# Variants of an antibody Fv against an Enterococcus HigA antitoxin

The starting design was an antibody Fv modelled against a HigA family addiction module antitoxin from Enterococcus, where it sat across a short loop and the neighbouring helices.

Target sequence: MANKNGYDIEMSYVVAPGETLKEVAEELGLSHKDLAERLGITPKTISKIVNGTAPITPETALKLERVLGISSNFWNQLELNYRENLTEARVLQGTYSK

Starting design: VH: QVQLQESGPGLVKPSETLSLTCTVSGFSIGSYSWHWVRQAPGKGLEWLGVITISGFTTYNTPFTSRLTISVDTSKNQFSLKLSSVTAADTAVYYCARHDSMIIDHWGQGTLVTVSS VL: EIVLTQSPDFQSVTPKEKVTITCRASQSVDFFLHWYQQKPDQSPKLLIKHANELESGIPSRFSGSGSGTDFTLTINSLEAEDAATYYCQQYWDYPNTFGQGTKLEIK

Here is the predicted structure of the unmutated complex.
Amino acid sequence: MANKNGYDIEMSYVVAPGETLKEVAEELGLSHKDLAERLGITPKTISKIVNGTAPITPETALKLERVLGISSNFWNQLELNYRENLTEARVLQGTYSK
Amino acid sequence: QVQLQESGPGLVKPSETLSLTCTVSGFSIGSYSWHWVRQAPGKGLEWLGVITISGFTTYNTPFTSRLTISVDTSKNQFSLKLSSVTAADTAVYYCARHDSMIIDHWGQGTLVTVSS
Amino acid sequence: EIVLTQSPDFQSVTPKEKVTITCRASQSVDFFLHWYQQKPDQSPKLLIKHANELESGIPSRFSGSGSGTDFTLTINSLEAEDAATYYCQQYWDYPNTFGQGTKLEIK
């Protein structure tokens, strides 16, 4: 259940899992091209994930585990949390924004 | 310095499987991604598919049911199998290296004719 | 699938002239557009990578420009050995695709 006071004051900030992927790639010194090549996905797909217009699919999460060593469960959980947070923001905007 | 050499039968009968091998010298095959591209006589270049450095494969849509690309790291080779061939599969077949989203080295190509 | 359309299909040119070949993509490929030269009975050879980067060992008379959907290969002073078929290729999305080719012949 949402707290009405928080929604009246500020919009919830929602961060796409692609932002986390971008940060991980930067820390590992991998360009987006390097990452795409290792994952076997295209520059288009990596760009869409990073800018938040496409999700990290379960298939991509498995590839990320194999390539980066970060559990696919981590990526899948980030996507689940993102979808939940995005849904809450939309509902609360509709409730209070009028 | 980089050498890619296609090998395999030059003649294949219809309905059979076309099988080609690309032998790589000058690098470890596990350090790059590898493509097959073909060119029918007098026609343009057609991308068939790729096997990535991580072992993932992607095939061009018309070939998804017929094409297999695989790697044998112990022999520093990668291969193509194309099943159920017809005369339309007659082409020069190229193996090629991929680095940083660029196909930068090509084999000499080998002509495969599909004929009765 | 991203379709690459080259223009012209064929061009007969005089040595030392400037030649321009265009490649139009059916959707944006950003800068992931590359140019190849294929001489008769030879394999393709990379000329220009990422729209405008000259490959090592390629003569400076070759240049590339453009981004997104509209790309150009330019040969500033054509030489006899430039008689070949030229292909653009995109690696923005799968399947990778090639243009239909532009054949240059020397008069």

Binder residues carry the prefix H: (heavy chain) or L: (light chain), target residues have no prefix, and numbering is sequential along each chain. All structures were predicted, and every binding outcome was computed from their interfaces rather than measured.

CDR-H2 lay against R38, L39, G40, K63 and R66. CDR-H3 gathered around E37, with H:M101 also reaching A36 and P43. The light chain covered K33 and the stretch from T42 to K44, where L:W92 made a backbone-to-backbone hydrogen bond with K44.

## CDR-H3 and the surface from A36 to K44

H:M101G was predicted to diminish binding sharply. The methionine had rested against A36, E37 and P43, and the glycine candidate could not be placed reliably on the target. Removing the side chain probably emptied a central nonpolar contact and may also have loosened the loop.

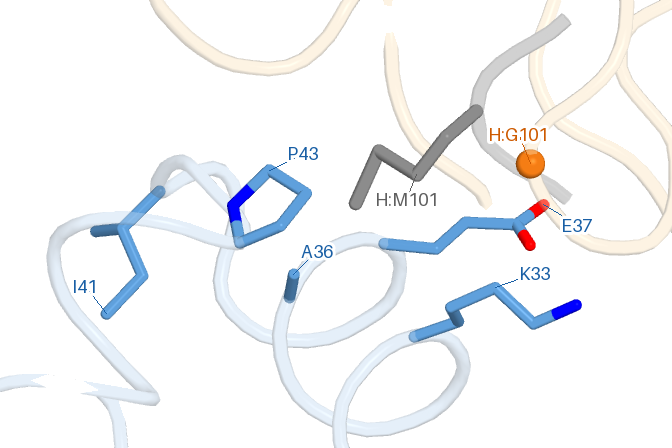
H:M101G beside K33, A36, E37, I41 and P43, with the old side chain gray, the new one orange and target residues blue. Dashes in these pictures mark polar contacts in a single prediction; the discussion ignores those that don't recur across predictions.

The pair H:G55L and L:D93S ranked far lower than the parent. H:G55 had only grazed R66, whereas L:D93 had made a hydrogen bond to T42 and a salt bridge to K44. No dependable pose emerged, so lost charge pairing could not be distinguished from the cost of replacing a flexible glycine with leucine.

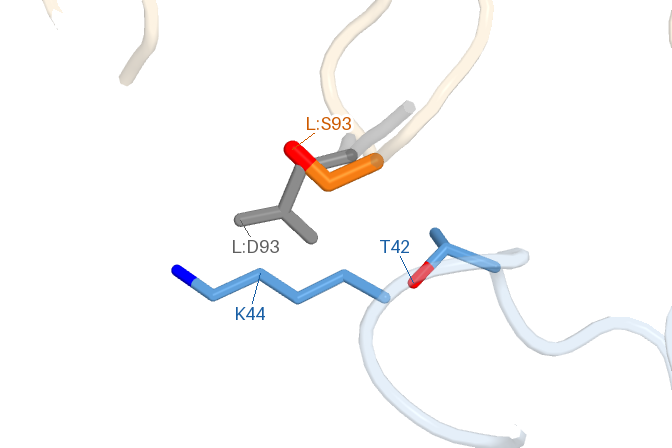
L:D93S near T42 and K44, with the candidate laid onto the parent's pose.

H:H98S ranked higher and became the parent. Histidine had leaned against E37, while serine hydrogen-bonded to it. E37 also gained hydrogen bonds from H:S33 and the H:M101 backbone, and H:S100 gained one to D34, although L:D93 lost its bond to T42. The smaller residue plausibly let several donors settle around the E37 carboxylate.

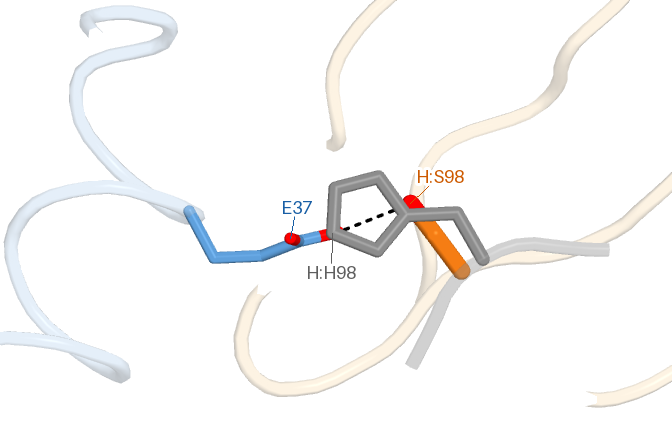
H:H98S next to E37.

## CDR-H2, CDR-H3 and the light-chain aromatics

L:F32Y left the ranking essentially unchanged, and the parent was kept. Both rings lay against K33 and P43, and the added hydroxyl found no evident partner.

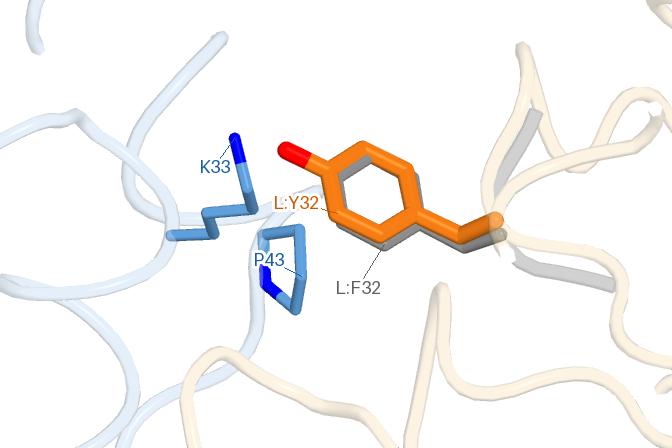
L:F32Y with K33 and P43.

Combining H:F56D with L:F32Y was predicted to boost binding, and both mutations were carried forward. Aspartate traded the phenylalanine's contacts with L39, K63 and R66 for a salt bridge to K63, while L:Y32 retained K33 and P43. H:I53 gained contact with E37, and H:S54 lost its backbone hydrogen bond to R66. Because L:F32Y alone had been neutral, the gain most likely came from placing an acid beside the basic patch at K63 and R66.

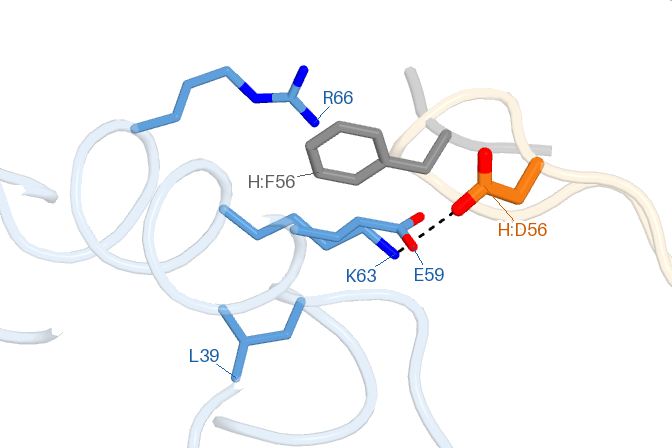
H:F56D among L39, E59, K63 and R66.

A candidate carrying H:S54A and L:Y91H fell far below the new parent. Both original residues had been marginal contacts, H:S54 with L39, G40 and K63, and L:Y91 with E37 and P43. The candidate's placement was uncertain, and those light contacts did not explain so large a loss.

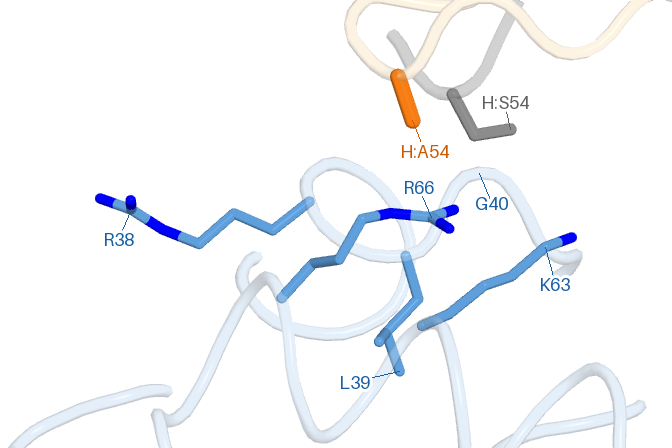
H:S54A near R38, L39, G40, K63 and R66.

H:S54E with H:S100D ranked level with the parent and was not retained. Glutamate reached further than serine, lying along L39 and K63 and forming a salt bridge with R66. H:D100 stayed against K33 but replaced a hydrogen bond to D34 with a close approach of like charges. A gain and a penalty may have cancelled, though neither mutation was tested alone.

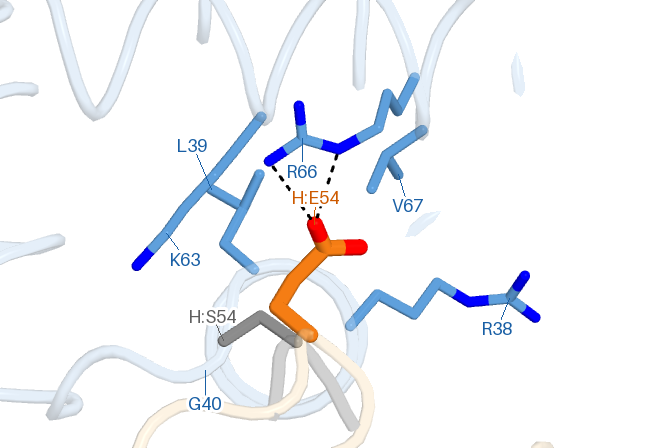
H:S54E with R38, L39, G40, K63, R66 and V67.

Predicted binding scarcely moved with H:D99N, so the parent stood. Aspartate and asparagine each only brushed E37, suggesting that the charge here mattered little.

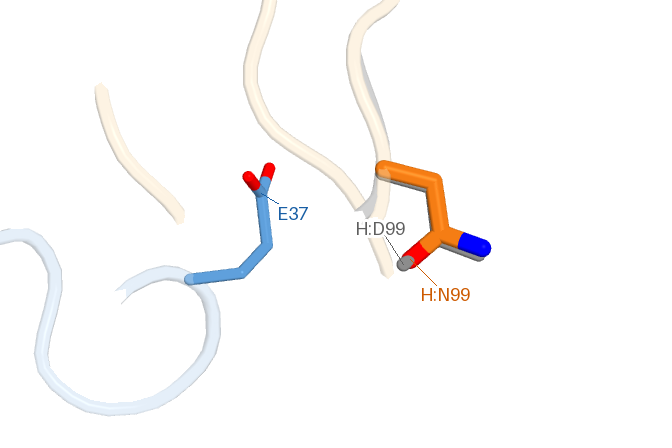
H:D99N beside E37.

## Around E37 and P43

Together, H:S54A and H:M101E were predicted to diminish binding greatly. Alanine, like serine, stayed at the fringe of the target. H:E101 kept contact with K33 and P43 and hydrogen-bonded to the E37 backbone, but lost the methionine's packing against A36 and E37. The bond from H:S98 to E37 disappeared, as did the contacts of H:S100 with K33 and D34. This pattern suggested a disturbed CDR-H3, although the pair did not isolate the cause.

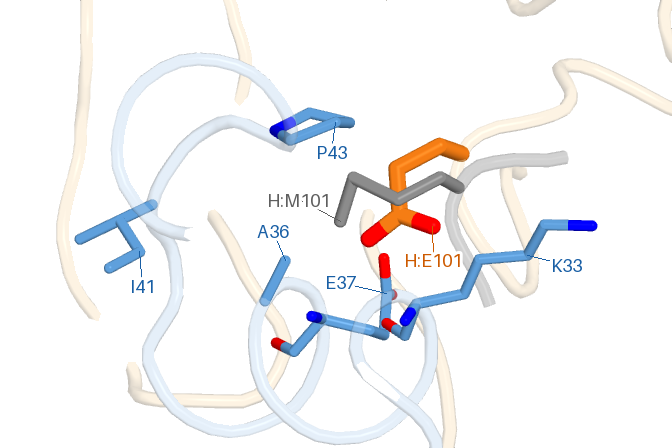
H:M101E among K33, A36, E37, I41 and P43.

H:S98R plus L:D93N ranked much lower. The mutations removed the serine that bonded to E37 and the charge that paired with K44, and no trustworthy arrangement of the complex resulted. Arginine could in principle pair with E37 but may have been too bulky here; either mutation could have driven the loss.

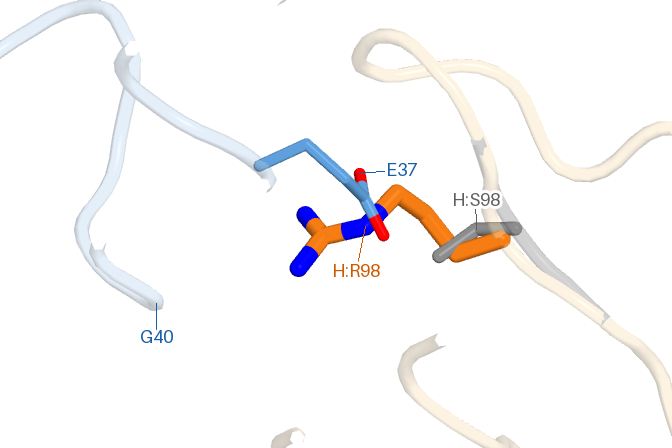
H:S98R near E37 and G40, with the candidate superimposed on the parent's pose.

The ranking also dropped steeply with H:S98T and H:D99I. Threonine only skimmed E37, losing the serine's hydrogen bond despite having a hydroxyl of its own, and isoleucine remained as peripheral as the aspartate. Two adjacent β-branched residues may have strained the loop.

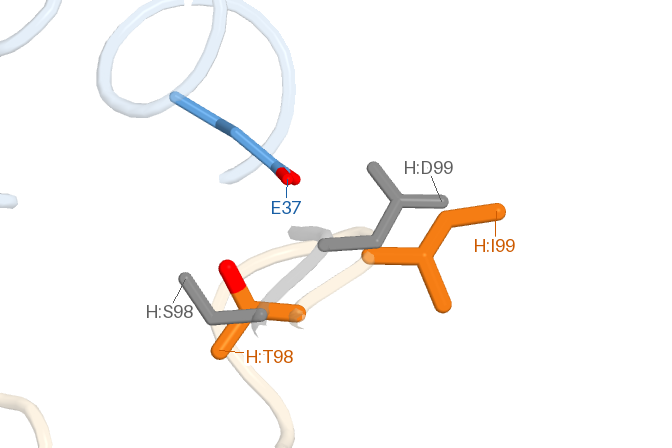
H:S98T and H:D99I beside E37.

H:M101I with L:Y32W ranked lower than the parent. Isoleucine preserved the contacts with K33, A36, E37 and P43, including the hydrogen bond from its backbone to E37, and tryptophan still met K33 and P43. The unchanged contacts left the decline unexplained.

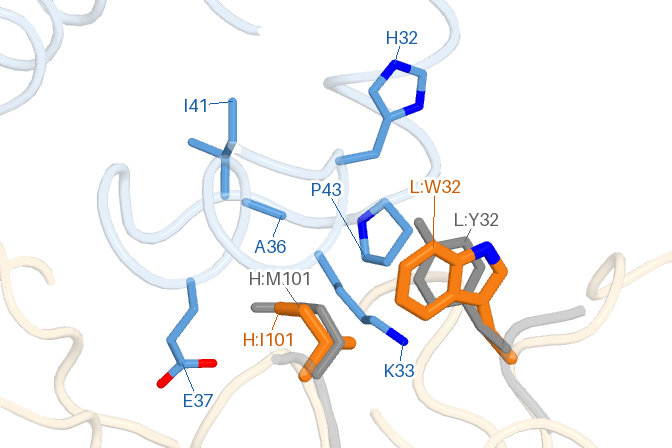
H:M101I and L:Y32W with target residues H32, K33, A36, E37, I41 and P43.

## The helices bearing K63 and E37

H:S54Y made no appreciable difference to predicted binding and was not kept. Unlike the loosely engaged serine, tyrosine rested on R66 and V67 and hydrogen-bonded to the R66 backbone. However, the H:D56 salt bridge moved from K63 to R66, H:T52 left G40, and H:I53 left E37. The ring seemed to exchange one set of contacts for another of similar value.

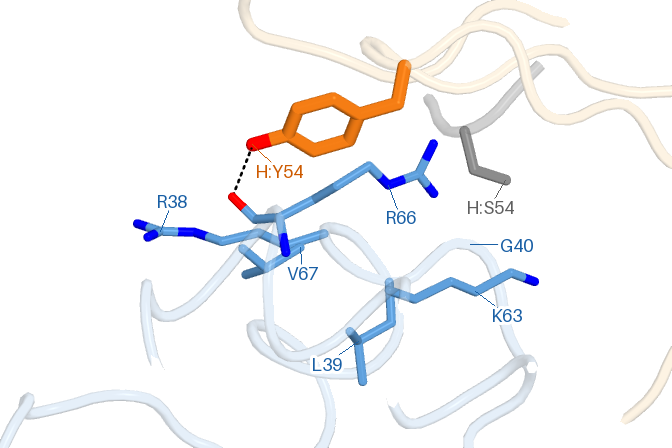
H:S54Y near R38, L39, G40, K63, R66 and V67.

On its own, H:M101E ranked far lower. Where methionine had spanned K33, A36, E37 and P43, the glutamate candidate lacked a well-defined binding mode. A carboxylate was probably ill suited to a partly nonpolar site beside acidic E37. This mutation was therefore sufficient for a large loss without H:S54A.

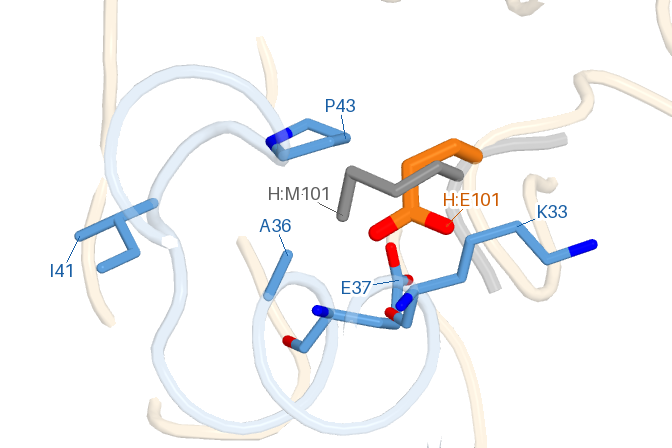
The single mutation H:M101E with K33, A36, E37, I41 and P43.

H:S54Q was predicted to boost binding, and this candidate became the parent. Serine had made only glancing contact with L39, G40 and K63. Glutamine lay along L39 and K63 and hydrogen-bonded to both R66 and the R38 backbone. Its flexible arm and its amide, which can both donate and accept hydrogen bonds, apparently bridged the two helices while leaving H:D56 paired with K63.

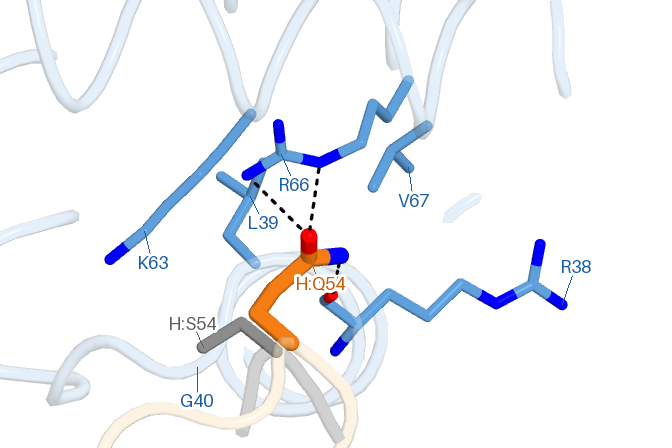
H:S54Q among R38, L39, G40, K63, R66 and V67.

The charge reversal H:D56R was predicted to diminish binding severely. Aspartate had paired with K63 despite lying close to acidic E59, and arginine formed a salt bridge with E59 instead. The new pair evidently did not compensate, perhaps because it brought a long cationic side chain near K63 and R66.

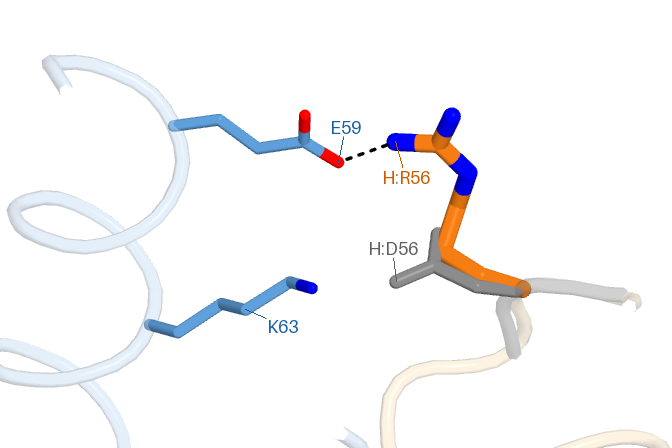
H:D56R with E59 and K63.

H:S98D combined with L:H50N ranked lower. Asparagine hydrogen-bonded to K33, which histidine had simply rested against, but H:D98 lost the bond to E37 and had no stable target partner. Hydrogen bonds from H:S33 and the H:M101 backbone to E37 also vanished, H:S100 switched from D34 to E37, and H:D99 came close to the like-charged E37. Repulsion around E37 was a plausible cause, though the two mutations were not separated.

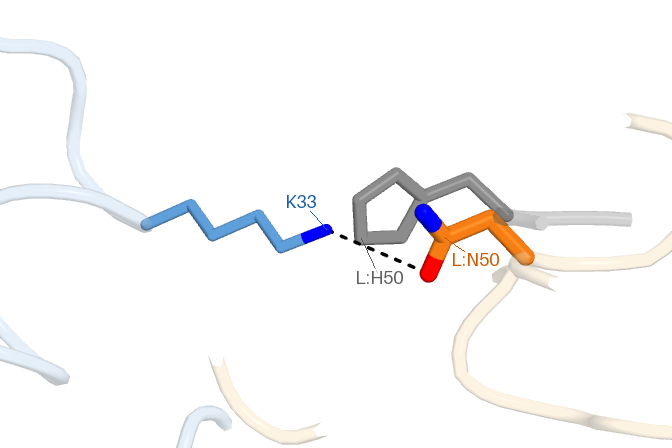
L:H50N beside K33.

## The interface as a whole

The best design carried H:S54Q, H:F56D, H:H98S and L:F32Y. It ranked far higher than the starting design, and its interface was predicted with confidence.

Final design: VH: QVQLQESGPGLVKPSETLSLTCTVSGFSIGSYSWHWVRQAPGKGLEWLGVITIQGDTTYNTPFTSRLTISVDTSKNQFSLKLSSVTAADTAVYYCARSDSMIIDHWGQGTLVTVSS VL: EIVLTQSPDFQSVTPKEKVTITCRASQSVDFYLHWYQQKPDQSPKLLIKHANELESGIPSRFSGSGSGTDFTLTINSLEAEDAATYYCQQYWDYPNTFGQGTKLEIK

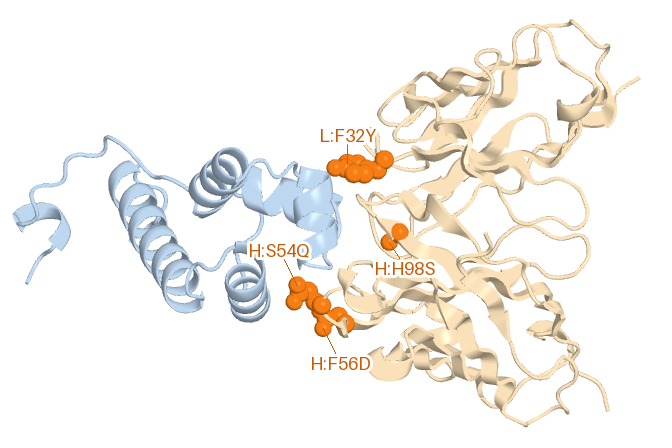
The whole final complex, with the target pale blue, the binder pale orange and side chains that differ from the start shown as orange spheres.

The predictions favored a binder that surrounded E37 with uncharged hydrogen-bond donors: a small serine at H:98, supported by H:S33 and the H:M101 backbone. Beside these, they favored a flexible, nonpolar methionine at H:101 across K33, A36, E37 and P43, with H:S100 bonded to D34. At the basic patch, the preferred residues were aspartate at H:56, paired with K63, and glutamine at H:54, long enough to link the R38 backbone with R66. In the light chain, phenylalanine or tyrosine served equally at L:32, while L:W92 and L:D93 held K44 in every parent.

The clearest changes to avoid were removing the H:101 side chain, making it acidic, and placing arginine at H:56. Candidates with larger or acidic replacements for H:S98, or a neutral residue at L:93, also ranked lower, although that evidence came only from paired mutations. Overall, the predictions favored new contacts that left the hydrogen bonds around E37 and the salt bridge to K63 intact.